How can an antibody grip a surface where charged side chains lie among hydrophobic ones? Covering a charge strips away its water, a cost best repaid by a polar partner, while nonpolar groups need a close fit. This site, formed mainly by strands and loops, belongs to a KTSC domain-containing protein from Verrucomicrobiota.

Target: MPRQPVQSTAIAKIGYSKHRHILEIEFVNGAVYRYLDVPPAIYRGLMSAGSKAQFYDFNVKGHYRSIPIRPLQKQQVPAKNHSD

Starting antibody Fv: VH: EVQLQQSGPELVQPGASVKISCKTSGYTLTSHAIHWVKQSHGKSLEWIGGIFTHDGKASYKQSFKDKATLTVDKSSSTAYMELNSLTSEDSAVYYCATFTNGYWGQGTLVTVSA VL: DILLTQSPAILSVSPGERVSFSCRASQSVEDDLHWFQQRINGSPRLLIEYASILASGIPSRFSGSGSGTDFTLTINSVESEDIADYYCQQQYSDPYTFGSGTKLEIK

Predicted complex (target, then binder):
């Protein structure tokens, strides 16, 4: 599912499948969650929200079944750019 | 725990209509979809359509668009499927299900007899 | 419509054997492929969702793998309670479709 970048301190990318009613959220820490049975109106509200993080916390988190597609994976040690 | 309770078996004549109910209990999430599936004797499962409980918006497999009508009564947490103009080919067990949560009703046997 | 082809139609194995069920899609369904068990006179029961995620309450002897068009359900050590029909289902595209099923028999 394609995800598009968004302006947020907590959320990096958002994807939505209109036909499947699946919302995918990629967080700035690299975690990706898939939310099931999400109405299109919730997606539209999230995309138009002034604070996407706040909208997510109030309207999405805990309201829909979620599946961790990519668990929190922060702490990728940067490769030493020694010689390329 | 979530349960989907369907209405009992139906014995009907050709040309009649039947309305099957599916009551959801124990569900705590804001929204879900109720899907309907046909299983003829000795046959595989066939998706009929689904309805989103939040707004009542339904989608149908093309072959069922003129056969089935899906509705939901949000206040009673009950979804319905009406089958019209019944023929012997409509004799089957019909299930309601929440695909994304894996809960299925017990099935409703519809028998269309001459 | 996306056709799901399950093979073989019948699997006959002894208790404790490893068994694998095949499901092939006519076009990519990404990971939106799910596995169900149906015992005689029972309703379908979700085993695996999104190709590889074990559903709640399902024994760990069940596992799923694959993506795109080729998917596998595996029972590591078959038990007598596993006698059932097994179906794959895609939820990637309307209309949602099921495979024709594979019957598991225990010798």
């Amino acid at each position: 599912m394609p995800r598009q970048p968004v302006q947020s301190t907590a959320i990096a990318k958002i994807g939505y499948s209109k036909h499947r009613h699946i919302l995918e959220i990629e967080f700035v820490n690299g975690a990706v969650y898939r939310y099931l049975d999400v109405p299109p109106a919730i997606y539209r509200g999230l995309m138009s929200a002034g604070s996407k993080a706040q909208f997510y916390d109030f309207n999405v988190k805990g309201h829909y079944r979620s599946i961790p597609i990519r668990p929190l994976q922060k702490q990728q040690v940067p490769a030493k750019n020694h010689s390329d | 725990e979530v349960q989907l309770q369907q209405s009992g078996p139906e014995l009907v004549q050709p040309g009649a209509s039947v309305k099957i109910s599916c009551k959801t209990s124990g569900y705590t999430l804001t929204s879900h979809a109720i899907h309907w599936v046909k299983q003829s004797h000795g046959k595989s499962l066939e998706w009929i359509g689904g309805i989103f409980t939040h707004d009542g918006k339904a989608s149908y497999k093309q072959s069922f668009k003129d056969k089935a009508t899906l509705t939901v009564d949000k206040s009673s947490s009950t979804a319905y499927m009406e089958l019209n103009s019944l023929t012997s080919e409509d004799s089957a067990v019909y299930y309601c299900a929440t695909f994304t949560n894996g809960y299925w009703g017990q099935g409703t046997l519809v028998t269309v007899s001459a | 419509d996306i056709l799901l082809t399950q093979s073989p139609a019948i699997l006959s194995v002894s208790p404790g054997e490893r068994v694998s069920f095949s499901c092939r899609a006519s076009q990519s369904v990404e990971d939106d492929l799910h596995w169900f068990q149906q015992r005689i006179n029972g309703s379908p029961r979700l085993l695996i969702e999104y190709a590889s995620i074990l559903a709640s309450g399902i024994p760990s002897r069940f596992s799923g793998s694959g993506s795109g068009t080729d998917f596998t359900l595996t029972i590591n050590s078959v038990e007598s309670e596993d006698i059932a029909d097994y179906y794959c289902q895609q939820q990637y595209s309307d209309p949602y479709t099921f495979g024709s099923g594979t019957k598991l028999e225990i010798k």

All structures and binding effects here are inferred by computation, not observed. Numbering is sequential along each chain. Antibody residues are marked VH or VL, and unmarked residues are the target's. Each variant is compared with the parent sequence, the best design so far.

Problem: Is it correct to say that VL p.Glu30Asp + p.Tyr50Asp outperforms the parent sequence?

Solution: No; it is predicted to underperform badly, with no reliable pose. In the parent, VL Glu30 in CDR-L1 forms a salt bridge with target Arg20, and VL Tyr50 in CDR-L2 rests against Arg34, Leu36 and Ile67. Shortening the acid and putting charge on a partly hydrophobic patch could each hurt.

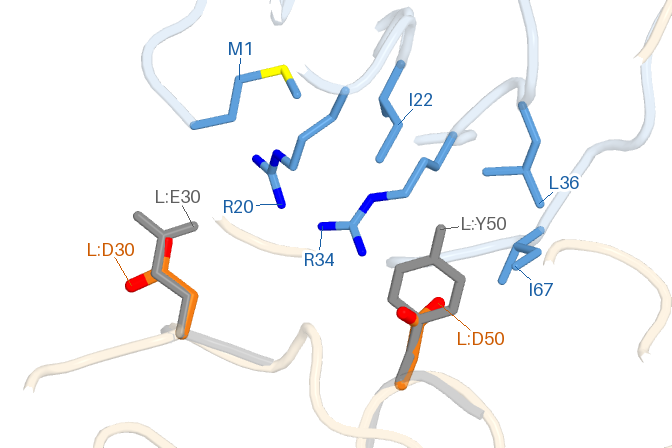
VL p.Glu30Asp + p.Tyr50Asp, overlaid on the earlier pose near Arg20, Arg34, Leu36 and Ile67, with old side chains gray, new ones orange and target residues blue. Here and below, any dashes link polar atoms that lie close in one sampled model; a bond that most other predictions lack is treated as absent in the text.

Problem: Does VH p.His54Trp + p.Thr100Ser strengthen, weaken or preserve binding?

Solution: It strengthens binding, by this estimate, and becomes the parent sequence. In CDR-H2, VH His54 packs against target Pro39, whereas the broader tryptophan also covers His21 and Asp37. In CDR-H3, VH Ser100 keeps threonine's hydrogen bonds to Asp37 and, through the backbone, Arg65. Either substitution may supply the gain.

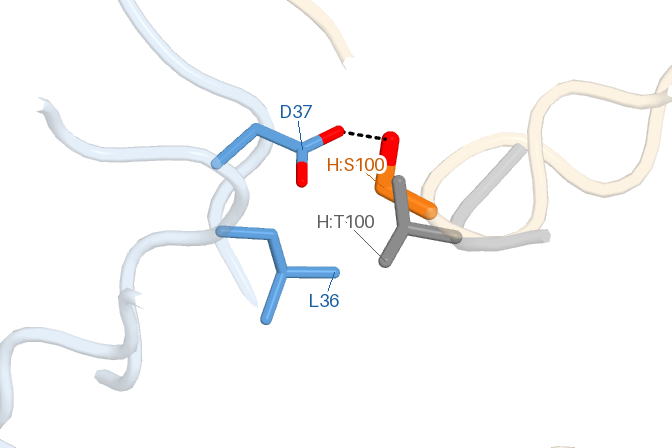
VH p.Thr100Ser beside Leu36 and Asp37.

Problem: What happens to binding with VH p.Thr30Leu + p.Trp54Ser?

Solution: Predicted binding deteriorates. In CDR-H1, VH Leu30 lies against target His63, Tyr64 and Arg65 but loses threonine's hydrogen bonds to His63. VH Ser54 only grazes Pro39, giving up tryptophan's broad coverage. Both losses plausibly contribute.

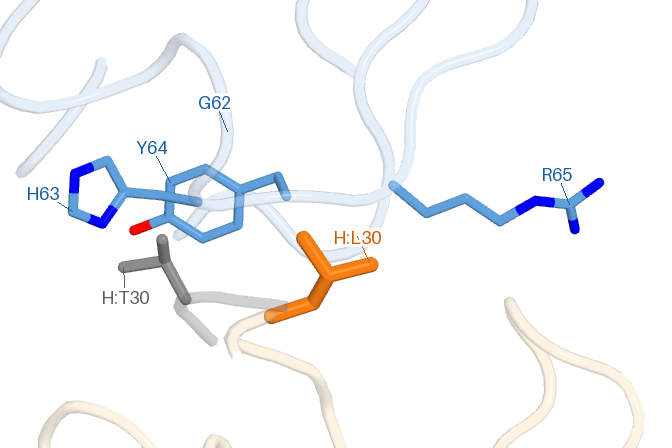
VH p.Thr30Leu near His63, Tyr64 and Arg65, with the old binder overlaid on the new pose.

Problem: Would you expect VL p.Asp32Glu + p.Gln91Met to destabilise the complex?

Solution: Yes, destabilisation is expected. In CDR-L1, VL Asp32 pairs with target Arg20, and the longer glutamate reaches Arg34 too. However, VL Tyr50 loses Leu36 and VL Tyr92 loses Arg20, perhaps offsetting the added salt bridge. VL position 91 only brushes Arg20 with either residue.

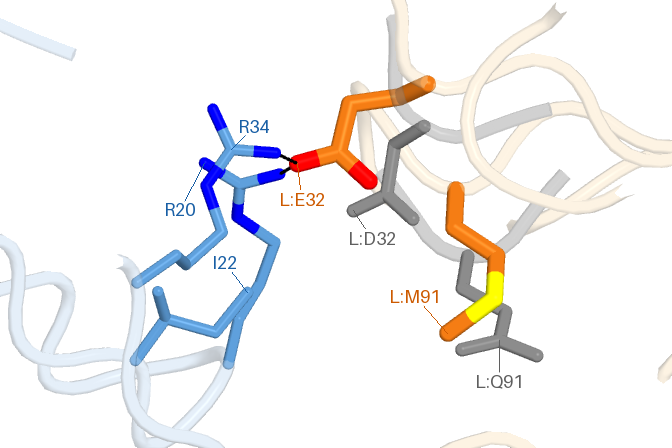
VL p.Asp32Glu + p.Gln91Met near Arg20, Ile22 and Arg34.

Problem: Is it correct to say that VH p.Trp54Tyr outperforms the parent sequence?

Solution: No; predicted performance is on par, and the parent stays. Tyrosine keeps target Pro39 but loses His21 and Asp37, while VH Thr30 gains a hydrogen bond to the His63 backbone. The smaller aromatic ring appears sufficient here.

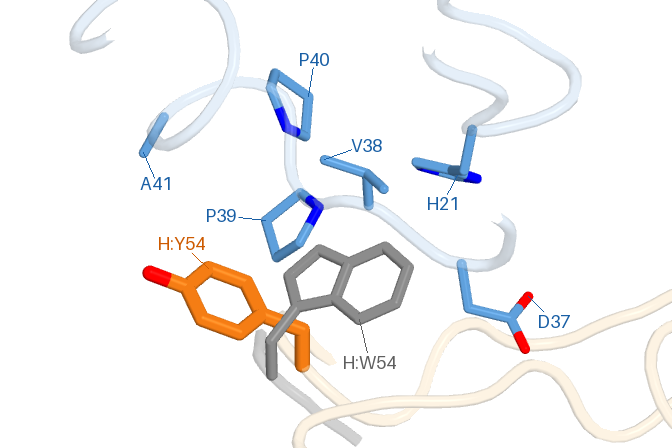
VH p.Trp54Tyr near His21, Asp37 and Pro39.

Problem: Does VH p.Trp54Tyr + VL p.Asp32Glu strengthen, weaken or preserve binding?

Solution: It weakens binding, by this estimate. VH Tyr54 again keeps only target Pro39 and is about neutral alone, which implicates VL Glu32. The glutamate again bridges Arg20 and Arg34 while VL Tyr50 loses Leu36, suggesting that its length disturbs the local fit.

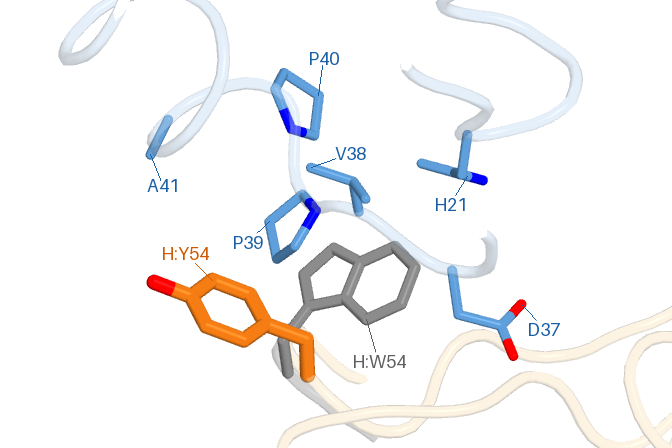
VH p.Trp54Tyr near His21, Asp37 and Pro39.

Problem: What happens to binding with VH p.Phe52Val + VL p.Ile53Val?

Solution: Predicted binding deteriorates sharply, and no convincing pose emerges. In the parent, VH Phe52 in CDR-H2 lies against target His21, whereas VL Ile53 in CDR-L2 only skims Ile67 and Pro68. Losing the ring is the likelier cause, though this pair cannot establish that.

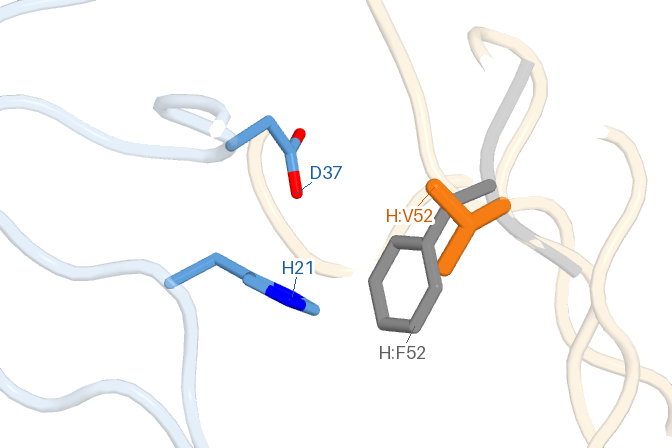
VH p.Phe52Val near His21 and Asp37.

Problem: Would you expect VL p.Tyr50Phe + p.Tyr92Ile to destabilise the complex?

Solution: No, stabilisation is expected, and both substitutions enter the parent sequence. VL Phe50 keeps target Arg34, Leu36 and Ile67 and adds Ile22; dropping the hydroxyl may suit this largely nonpolar patch. In CDR-L3, VL Ile92 has only slight contact with His19 and Arg20 in this model, where tyrosine makes a backbone hydrogen bond and packs, respectively. Neither substitution is tested alone.

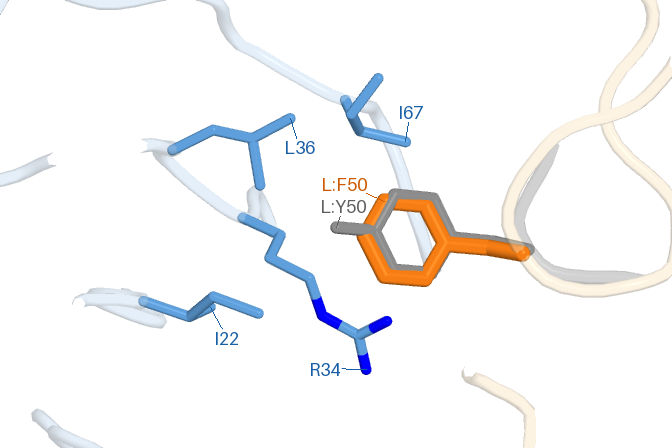
VL p.Tyr50Phe among Ile22, Arg34, Leu36 and Ile67.

Problem: Is it correct to say that VL p.Asp32Phe outperforms the parent sequence?

Solution: No; it is predicted to underperform. The ring contacts target Arg20, Ile22 and Arg34 but forfeits the Arg20 salt bridge, and VL Phe50 loses Ile22. Together with the glutamate variants, this suggests that the position needs both negative charge and a short side chain.

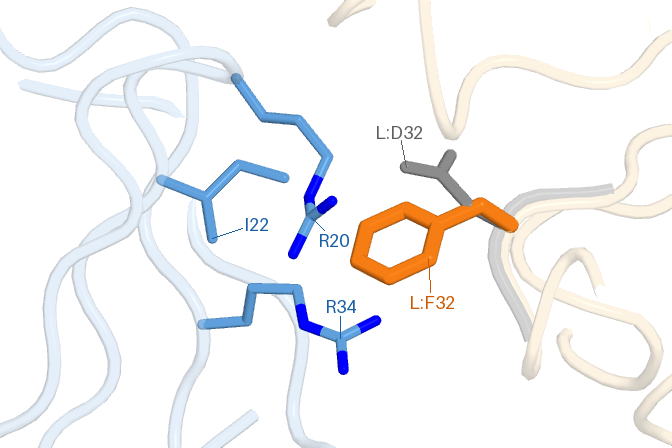
VL p.Asp32Phe beside Arg20, Ile22 and Arg34.

Problem: Does VH p.Ser100Thr + VL p.Phe50Tyr strengthen, weaken or preserve binding?

Solution: It weakens binding, by this estimate. Both substitutions restore starting residues. VH Thr100 makes the same contacts as serine, while VL Tyr50 loses target Ile22. That hints at a preference for phenylalanine without excluding a cost from threonine.

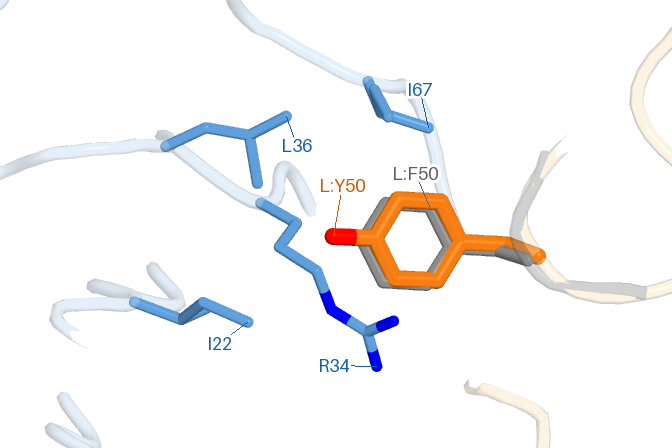
VL p.Phe50Tyr among Ile22, Arg34, Leu36 and Ile67.

Problem: What happens to binding with VH p.Ala33Ser?

Solution: Predicted binding improves, and this variant becomes the parent sequence. This CDR-H1 position already hydrogen-bonds to target Asp37 through its backbone. Serine adds a side-chain bond, probably satisfying the acid better with little added bulk. VH Ser31 also gains a bond to the His63 backbone, although VH Leu29 loses its packing from His63 to Arg65.

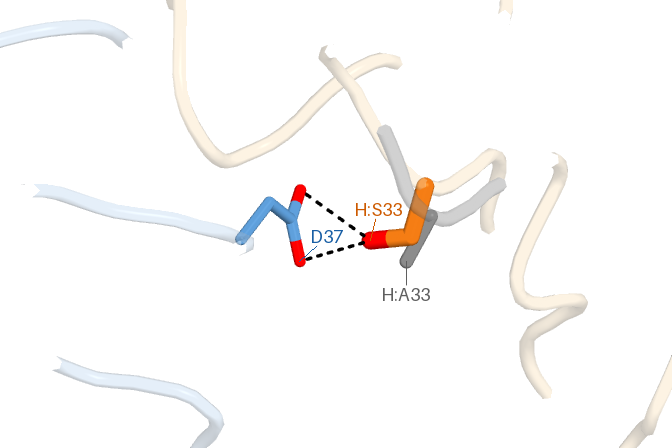
VH p.Ala33Ser beside Asp37.

Problem: Would you expect VH p.Ser31Gly + VL p.Asp32Glu to destabilise the complex?

Solution: Yes, severe destabilisation is expected. With no side chain, VH Gly31 loses serine's hydrogen bond to the target His63 backbone and its packing against Tyr64. VL Glu32 still pairs with Arg20, but VL Glu30 no longer does. Both chains thus lose a polar contact, which may explain the large drop.

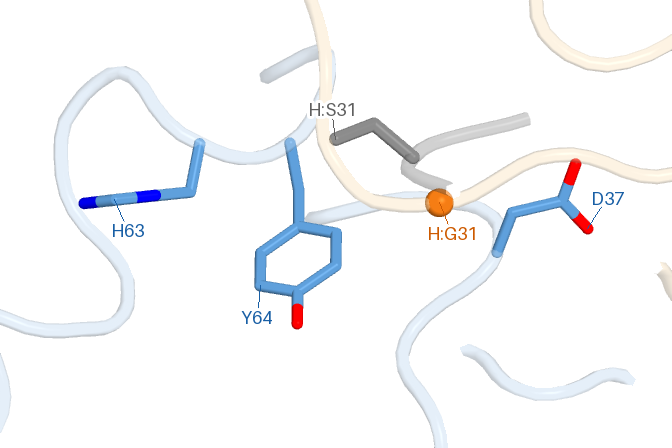
VH p.Ser31Gly near Asp37, His63 and Tyr64.

Problem: Is it correct to say that VH p.Trp54Tyr + VL p.Ile92Tyr outperforms the parent sequence?

Solution: No; it is predicted to underperform. In the current parent's model, VL Ile92 packs against target Arg20 and hydrogen-bonds to His19 through its backbone; tyrosine makes no consistent contact. VH Tyr54 again keeps only Pro39. Its neutrality in an earlier parent points tentatively to VL Tyr92 as the cause.

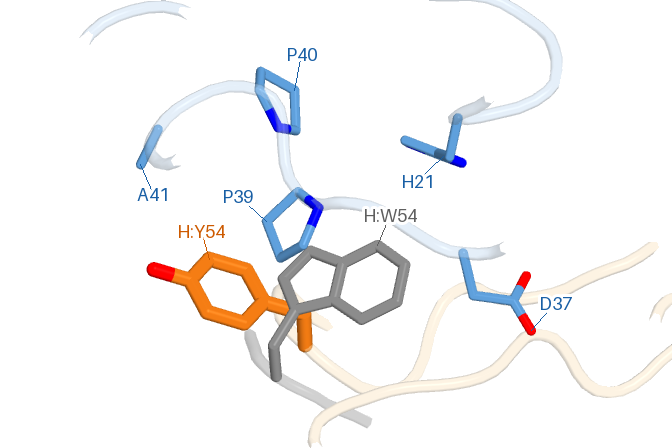
VH p.Trp54Tyr near His21, Asp37 and Pro39.

Problem: Does VH p.Asn101Asp + VL p.Glu49Trp strengthen, weaken or preserve binding?

Solution: It weakens binding, by this estimate. The salt bridge to target Arg65 moves from framework residue VL Glu49 to VH Asp101 in CDR-H3, where asparagine makes little contact. VL Trp49 lies against Arg65 and Ile67, but VH Ser100 loses its backbone bond to Arg65. The new arrangement apparently does not replace the old.

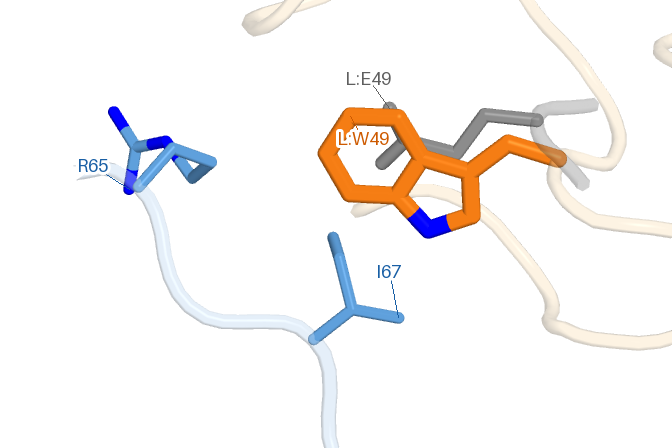
VL p.Glu49Trp beside Arg65 and Ile67.

Problem: What happens to binding with VH p.Ser100Gln + VL p.Phe50Gln?

Solution: Predicted binding deteriorates greatly. VH Gln100 retains serine's contacts with target Leu36, Asp37 and Arg65. VL Gln50 hydrogen-bonds to Arg34 but abandons the ring's packing, and the salt bridge from VL Glu30 to Arg20 disappears. Uncovering Ile22, Leu36 and Ile67 is a plausible cause, though glutamine's bulk in VH may also matter.

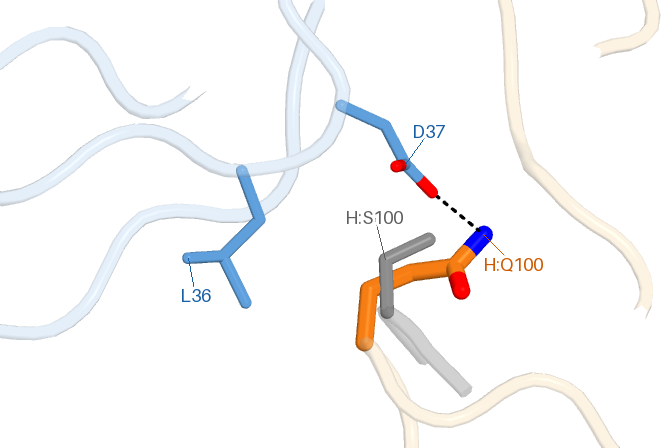
VH p.Ser100Gln beside Leu36 and Asp37.

Problem: Would you expect VH p.Trp54Tyr + p.Asn101Pro to destabilise the complex?

Solution: Yes, strong destabilisation is expected. VH Tyr54 keeps only target Pro39, as before. VH Pro101 gains packing against Arg65, but neighbouring VH Ser100 loses its Leu36 contact and its hydrogen bond to Asp37. Proline's constrained backbone may distort CDR-H3.

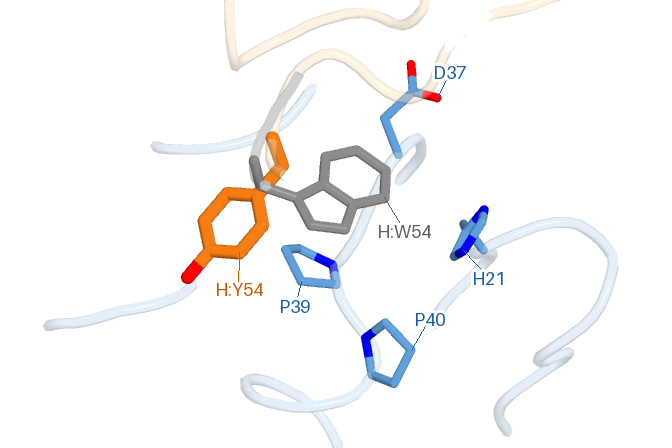
VH p.Trp54Tyr near His21, Asp37 and Pro39.

Problem: Is it correct to say that VH p.Phe52Thr outperforms the parent sequence?

Solution: No; it is predicted to underperform. Threonine hardly reaches target His21, against which phenylalanine packs, and VH Ser31 loses its bond to His63. In agreement with the valine variant, a small branched side chain seems a poor replacement for the ring.

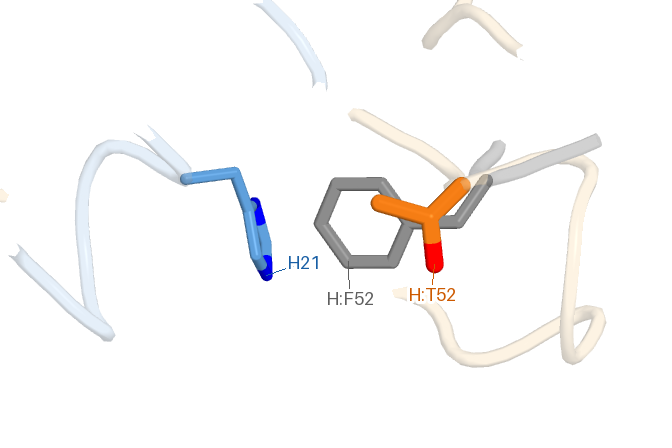
VH p.Phe52Thr beside His21.

The best design overall carries VH p.Ala33Ser + p.His54Trp + p.Thr100Ser and VL p.Tyr50Phe + p.Tyr92Ile. It is predicted to bind far better than the starting antibody, with a confidently modelled interface.

Final sequence: VH: EVQLQQSGPELVQPGASVKISCKTSGYTLTSHSIHWVKQSHGKSLEWIGGIFTWDGKASYKQSFKDKATLTVDKSSSTAYMELNSLTSEDSAVYYCATFSNGYWGQGTLVTVSA VL: DILLTQSPAILSVSPGERVSFSCRASQSVEDDLHWFQQRINGSPRLLIEFASILASGIPSRFSGSGSGTDFTLTINSVESEDIADYYCQQQISDPYTFGSGTKLEIK

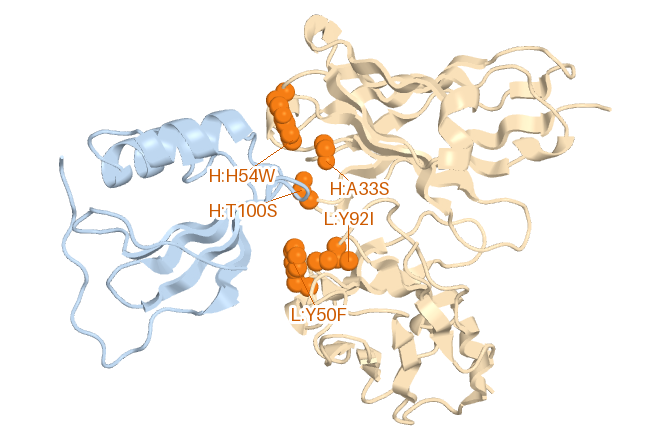
The whole final complex, with the target pale blue, the binder pale orange and side chains that differ from the start as orange spheres.

For the target's arginines, the predictions favor well-placed acids: VL Glu30 and the short VL Asp32 at Arg20, VL Asp31 at Arg34, and VL Glu49 at Arg65. They favor small hydroxyl side chains at VH 33 and 100 for Asp37, and at VH 31 for the His63 backbone.

For packing, they favor VL Phe50 over Ile22, Leu36 and Ile67, VH Phe52 against His21, a large aromatic at VH 54 over Pro39, and tentatively VL Ile92 beside Arg20. They argue against larger residues at VL 32, polar replacements for the VL 50 ring, small residues at VH 52 or 54, glycine at VH 31 and proline at VH 101, although several of these are seen only in paired substitutions. An added contact is best judged alongside what its neighbours lose.